A binder for this site on a bacterial dienelactone hydrolase domain-containing protein faced a mixed chemical problem. Aromatic and aliphatic side chains, which favor burial, lay among acidic ones, which are costly to take out of water without a polar partner.

The target sequence was: MVLGALDPVSRSSLCTRFQTQMLAQTRPGAKGALLFHAAFPTSDFGGPWPQAVPLQIHMMEADEWVQEGDLDAARELNRTIDGAELFLYPGDRHLFADNSLPDYDERAAALLMQRVRAFLKDVG

The starting binder was a 123-residue nanobody: QVQLVESGGGLVQAGGSLRLSCAASGRGVSRYSLGWFRQAPGKERESVAAISSSGRLTHYADSVKGRFTISRDNSKNTVYLQMNSLKPEDTAVYYCAAGFGSYYMRPEYVDYWGQGTQVTVSS

Folding the sequences together gives this model.
Amino acid sequence: MVLGALDPVSRSSLCTRFQTQMLAQTRPGAKGALLFHAAFPTSDFGGPWPQAVPLQIHMMEADEWVQEGDLDAARELNRTIDGAELFLYPGDRHLFADNSLPDYDERAAALLMQRVRAFLKDVG
Amino acid sequence: QVQLVESGGGLVQAGGSLRLSCAASGRGVSRYSLGWFRQAPGKERESVAAISSSGRLTHYADSVKGRFTISRDNSKNTVYLQMNSLKPEDTAVYYCAAGFGSYYMRPEYVDYWGQGTQVTVSS
């Protein structure tokens, strides 16, 4: 099971949910995790990141809403978790991969989707 | 794990004011963006206002800009909605909402909901 997997037809998985990171850290059997536009310190969920669970995180670099602690947490996750990837996109939009919202950035969304698809192919 | 309790709803005349409060509790609640949605009978639940965890960033629905003000007191984990110049079309059940990220204008991005408080604006 890959937590936080993006479905291009479904908009409901385009934003990191509290439950996504919580389940990755507390539920056995996660094969990987995808975090979009939010991230949290591992201490919020009572334990370290599980061994051998790959992680991919996506945010826009100048997005003001991730500067409320999420970007700092994402950088710490990337630094401390073997196999983590943090992708920072140029721009200041928050929900840039949701084509139903004004924030949509087609070029950034296409690159995000390419990376997510590669992640899903490699998870095993 | 997160609980949200609204208060401050009631009946008010058009042109009047009302202040809603939402007390938030639970592990990690200080990291949530908090906000308000509303739902009138026969209509879909719609976003009203949102505020970031620090209180620095806010967002408002176009229909309430200039009339409603959202604020939060992190020492009490409480979010407020000051509603001025109320109109009959503001009549709805108002729901406190918590989510991560800044855009919880869509109900499917909300992690936790309150029980709601009725606001009725009479002509």

Numbering runs sequentially along each chain, without an antibody scheme. Target residues are labelled as such, and all others belong to the binder, whose binding loops are CDR1, CDR2 and CDR3. A script chose the swaps, and each design was compared with the reference, the best design up to that point. However plausible, all structures and binding effects here were computed, not measured.

## Design 1: S52->R, Y109->F, D111->L

S52 in CDR2 rested against target W65 and E68. In CDR3, Y109 touched target C15 and L95 and hydrogen-bonded to target D98, while D111 grazed target R17 and F18.

Computed against the reference, the swaps were strongly negative for binding. No reliable pose emerged, so contacts could not explain the loss, although arginine may have been too large for the serine's place.

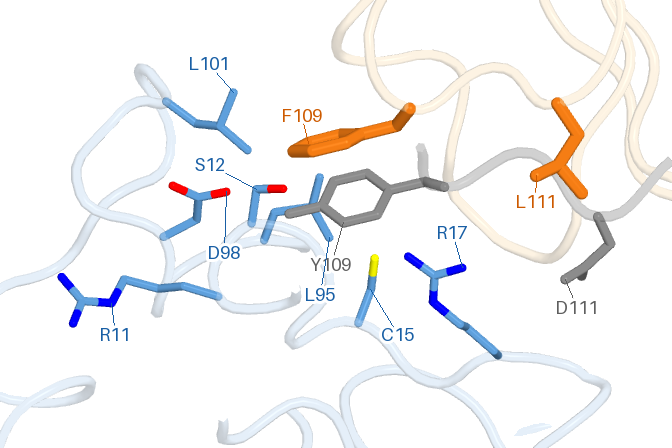
Y109->F and D111->L near target C15, R17, L95 and D98, with old side chains gray, new ones orange and target residues blue. In every panel, a dashed line is a polar contact in that particular model; some don't hold up in repeat predictions, and the text doesn't count them.

## Design 2: S102->D, Y109->K, D111->K

All three swaps lay in CDR3. The backbone of S102 hydrogen-bonded to target H94, Y109 met target C15, L95 and D98, and D111 brushed target R17 and F18.

In this variant, the predicted bond with the target was far weaker than in the reference. The binder could not be placed with confidence. Putting charges beside partly nonpolar surface was one possible cause.

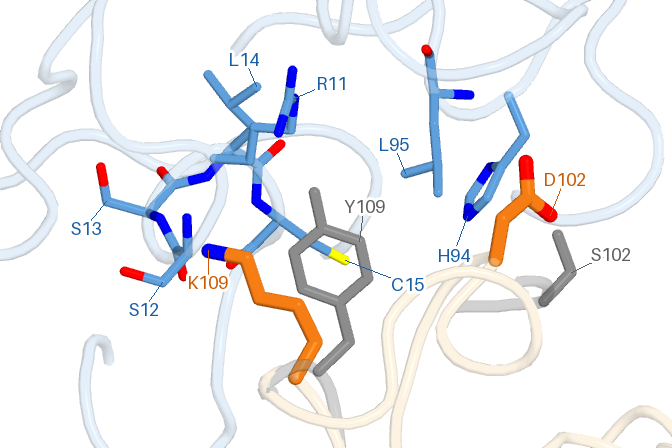
Y109->K and S102->D near target C15, H94 and L95, with the variant laid onto the earlier pose.

## Design 3: R27->I, S52->M, S54->R

R27 in CDR1 hydrogen-bonded to the target backbone at S43 and D44. In CDR2, S52 lay against target W65 and E68, and S54 bonded to that glutamate through both backbone and side chain.

In terms of predicted binding, this was a large step backward. The pose was again uncertain, but two long side chains may have crowded a spot that suited serines.

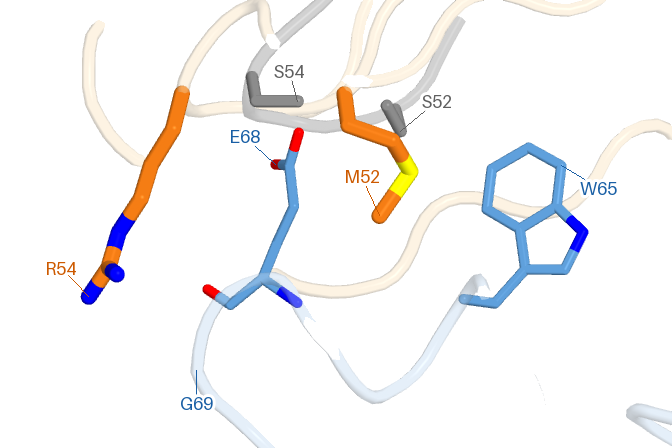
S54->R and S52->M beside target W65, E68 and G69.

## Design 4: F100->P, R106->K, D111->A

In CDR3, F100 packed against target F18 and F40. R106 hydrogen-bonded to target S100 and touched target L101, and D111 only skimmed target R17 and F18.

The model expected binding to rise, and this design became the reference. P100 kept both phenylalanine contacts and added target A38. K106 kept the arginine's partners and gained a salt bridge to target D98. A111 settled against target F18 and made a backbone hydrogen bond to target Q19. Elsewhere, R31 reached target F40 and S52 bonded to target E68.

Proline may have stiffened the loop, and alanine removed a charge beside an aromatic ring, but no single swap could be credited.

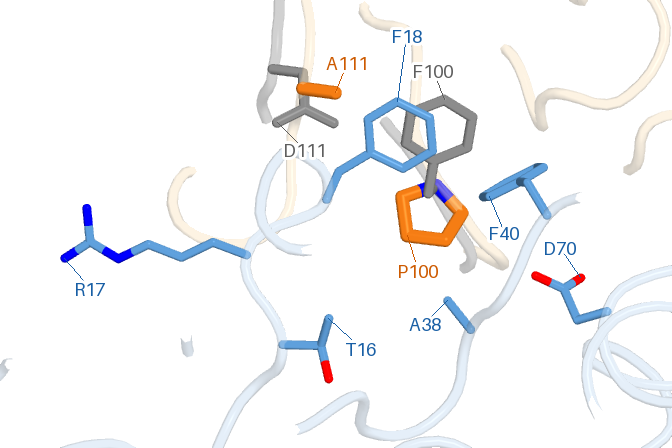
F100->P and D111->A with target R17, F18, A38 and F40.

## Design 5: S52->D, R56->K, Y103->W

In the new reference, S52 touched target W65 and hydrogen-bonded to target E68, with which R56, also in CDR2, formed a salt bridge. Y103 in CDR3 leaned on target W65.

Modelled binding after these swaps was far worse than that of the reference. D52 retained only the tryptophan contact, K56 hardly reached target E68, and W103 found no steady partner. S53 and S54 each lost a hydrogen bond to target E68 too. Repulsion between the new aspartate and that glutamate probably helped unravel the network.

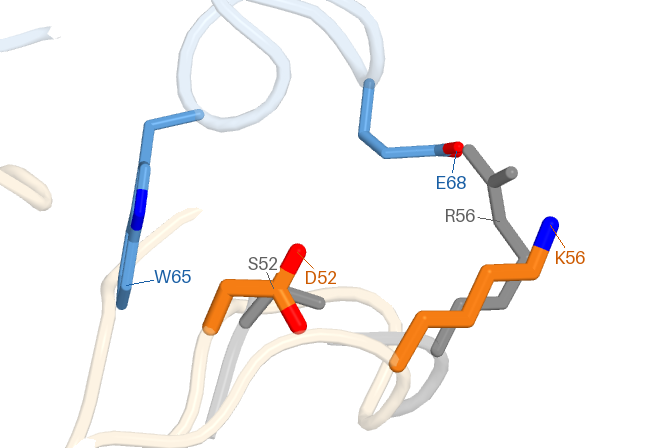
S52->D and R56->K beside target W65 and E68.

## Design 6: S33->T, Y104->I, M105->F

S33 in CDR1 grazed target W65, while Y104 and M105 in CDR3 made no lasting contact with the target.

Computed against the reference, the swaps were positive for binding, and all three were carried forward. T33 remained marginal, but I104 packed against target W65, and F105 against target W65, H94 and L95. R56 gained a hydrogen bond to the backbone of target E64 and S102 another to target H94, though a few contacts elsewhere lapsed. The likeliest explanation was that two idle positions now buried nonpolar surface.

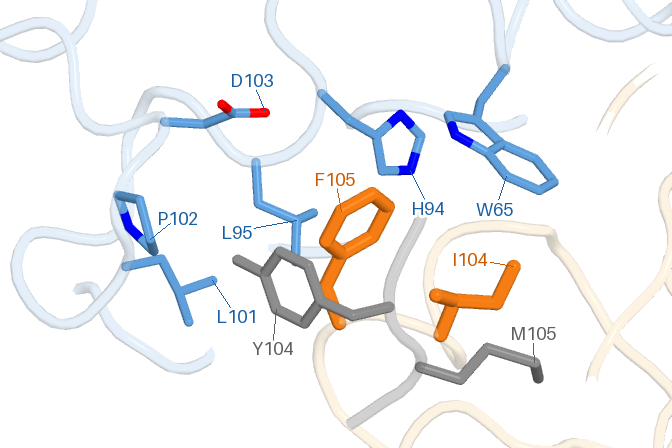
M105->F and Y104->I with target W65, H94, L95 and L101.

## Design 7: R31->N, A98->V, Y109->V

R31 in CDR1 lay on target P41 and formed a salt bridge with target D44. In CDR3, A98 had no steady target contact, and Y109 now rested on target C15 and R17.

This variant was predicted to hold the target much more weakly than the reference did. Neither N31 nor V98 engaged the target, V109 merely brushed target T16, and P100 and F105 each lost an aromatic partner. Losing the salt bridge was a plausible cause, although this design alone could not separate the swaps.

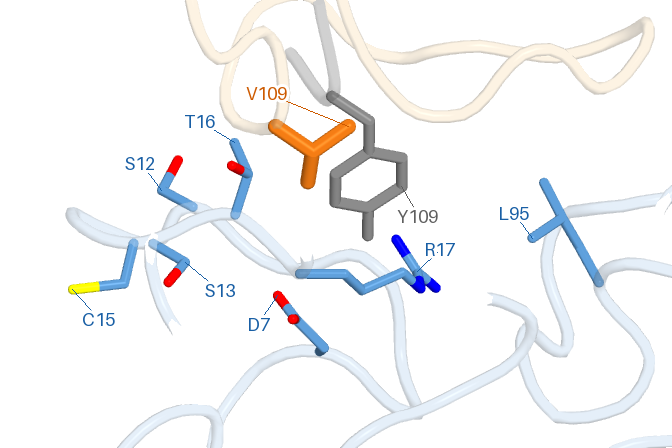
Y109->V near target C15, T16, R17 and L95.

## Design 8: R27->N, S53->G, S102->N

R27 lay against target D44, S53 in CDR2 hydrogen-bonded to the backbone and side chain of target E68, and S102 bonded to target H94.

For predicted binding, this was a major setback. N27 and G53 scarcely touched the old partners. N102 kept its backbone bond to target H94 but traded the side-chain bond for packing, and F105 came away from target W65 and H94. The serine hydroxyls had probably helped position their loops.

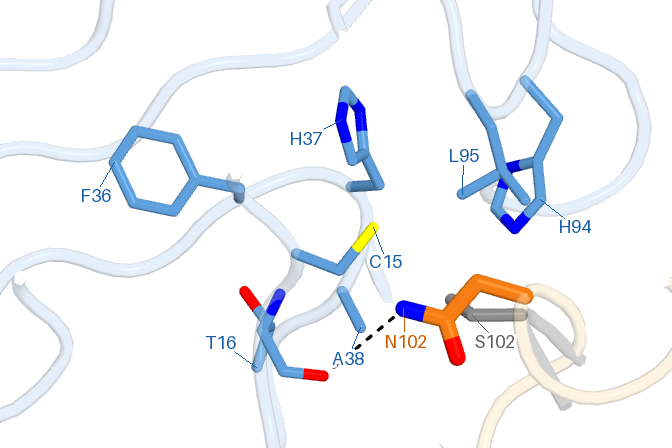
S102->N among target H37, A38, H94 and L95.

## Design 9: P100->A, G101->Y, F105->V

In CDR3, P100 sat on target F18 and F40, G101 skimmed target W65 and H94, and F105 covered target W65, H94 and L95.

The model expected binding to fall sharply. A100 kept the proline's partners, and Y101 made extensive contact with target C15, T16, F18, F36, H37 and L95. However, V105 touched only target L101, and CDR2 lost bonds to the target backbone at E64 and E68. The tyrosine's new contacts apparently could not repay the disturbance elsewhere.

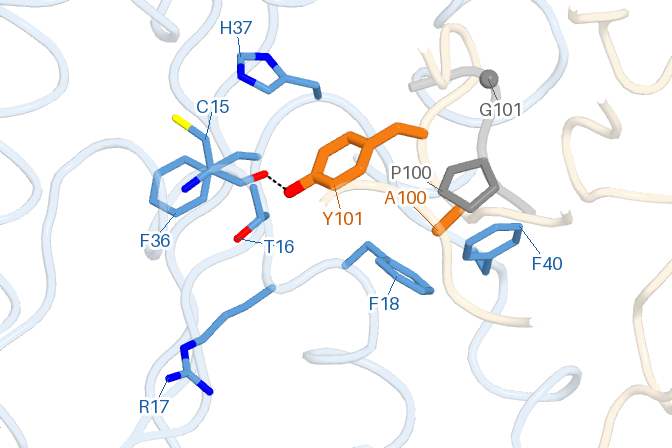
G101->Y and P100->A with target C15, F18, F36, H37 and F40.

## Design 10: P100->W, E108->D, A111->L

P100 touched target F18 and F40, A111 touched target F18, and E108, also in CDR3, had no stable partner.

Predicted binding ended up far below that of the reference. W100 and L111 kept the same partners, and D108 grazed target C15. Although K106 and Y109 gained hydrogen bonds, S53, R56 and S102 each lost one. Extra bulk around target F18 may have nudged the binder out of register.

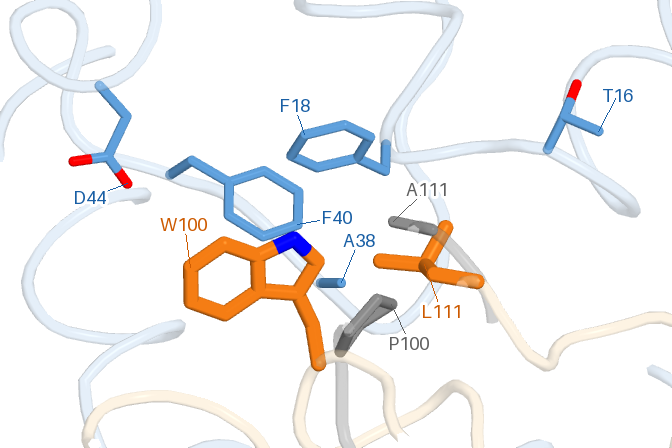
P100->W and A111->L near target F18, A38 and F40.

## Design 11: T33->A, S53->G, K106->L

T33 brushed target W65, and S53 hydrogen-bonded to target E68. K106 paired with target D98, bonded to the backbone of target S12 and lay along target L95 and L101.

The computed effect was strongly negative for binding. A33 and G53 made only glancing contact, and L106 kept just target L101. Leucine could mimic lysine's hydrocarbon stem but not its charged tip, so lost polar bonds at positions 53 and 106 were the likely cost.

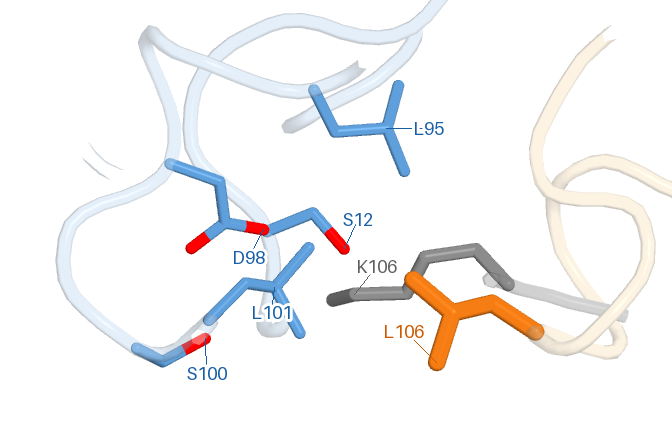
K106->L with target S12, L95, D98 and L101.

## Design 12: Y32->M, G99->V, G101->L

Y32 in CDR1 packed against target F18 and F40. In CDR3, G99 had no steady contact and G101 lightly touched target W65 and H94.

Here the modelled bond with the target was far weaker than in the reference. The pose shifted, leaving L101 on target F40 and both M32 and V99 without stable partners, while I104 left target W65. The glycines may have allowed a loop shape that larger residues could not adopt.

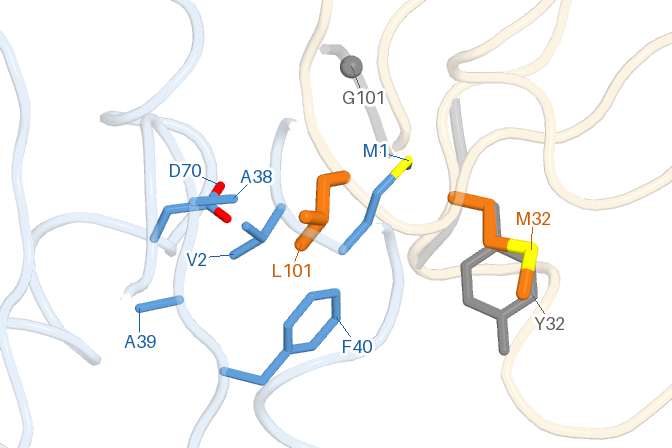
G101->L and Y32->M near target A38, A39 and F40, with the old binder laid onto the new pose.

## Design 13: R31->F, Y32->L, R56->D

R31 and R56 formed salt bridges with target D44 and E68 respectively, and Y32 lay on target F18 and F40.

In terms of expected binding, this was a long step backward. No dependable pose was available to explain it, but removing two arginines and adding a carboxylate probably suited the acidic surface poorly.

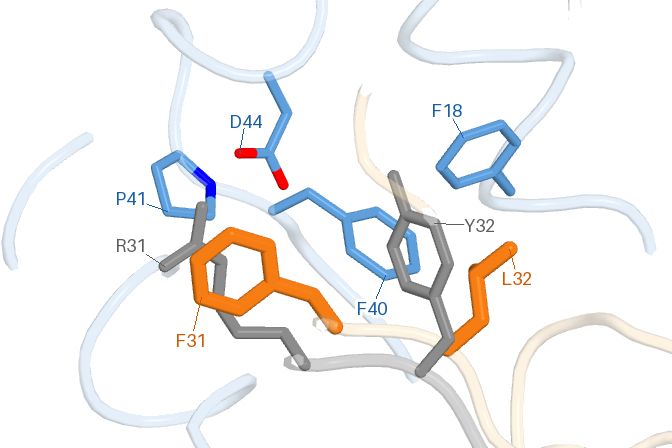
Y32->L and R31->F with target F18, F40, P41 and D44.

## Design 14: Y32->F, P100->T, Y109->V

Y32 and P100 both contacted target F18 and F40, while Y109 rested on target C15 and R17.

The model expected binding to hold about level, and the reference stayed. F32 kept target F18, T100 touched target A38 and F40, and V109 retained both of the tyrosine's partners. Neither tyrosine hydroxyl seemed essential. Tolerance of Y109->V here also suggested that design 7 had suffered mainly from R31->N or A98->V.

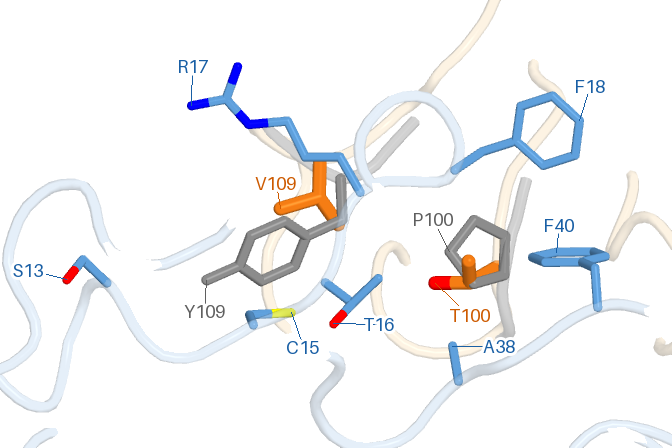
P100->T and Y109->V near target C15, R17, A38 and F40.

## Design 15: P100->F, I104->M, A111->D

P100 lay on target F18 and F40, I104 on target W65, and A111 on target F18. Two of the swaps restored starting residues.

Computed binding was far worse than that of the reference. F100 kept the proline's partners, but Y32 lost both. M104 made no steady contact, and D111 turned to target T16. The large ring may have displaced Y32, adding to the packing lost at positions 104 and 111.

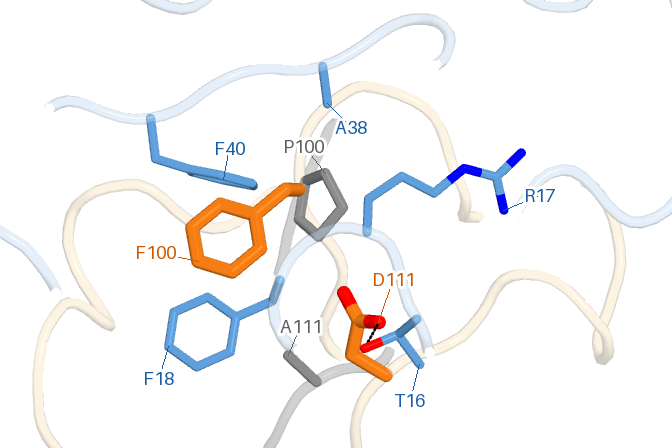
P100->F and A111->D with target T16, F18 and F40.

## What the predictions favored

The best overall was design 6, predicted to bind far better than the start. It carried F100->P, R106->K and D111->A from design 4, together with S33->T, Y104->I and M105->F.

Its sequence was: QVQLVESGGGLVQAGGSLRLSCAASGRGVSRYTLGWFRQAPGKERESVAAISSSGRLTHYADSVKGRFTISRDNSKNTVYLQMNSLKPEDTAVYYCAAGPGSYIFKPEYVAYWGQGTQVTVSS

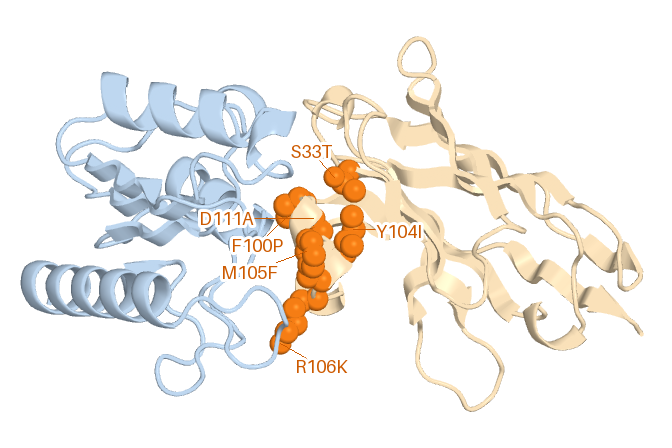
The whole final complex, with the target pale blue, the binder pale orange and side chains that differ from the start as orange spheres.

Because the swaps came in groups, the preferences at single positions remained inferences. Opposite the target's acids, the predictions favored small hydrogen-bond donors and positive charges: S52, S53, S54 and R56 around target E68, R31 at target D44, and K106 at target D98. Serine also suited position 102, beside target H94.

On the nonpolar patches, they favored a close fit over sheer size. I104 and F105 together covered target W65, H94 and L95. The patch at target F18 and F40 suited an aromatic residue at position 32, a compact one such as proline or threonine at 100, and alanine at 111. Position 109 could accept valine as well as tyrosine.

The predictions argued against acids facing target E68, bulk at positions 52, 54, 100 and 111, large replacements for G99 and G101, and new contacts gained at the expense of the CDR2 hydrogen bonds.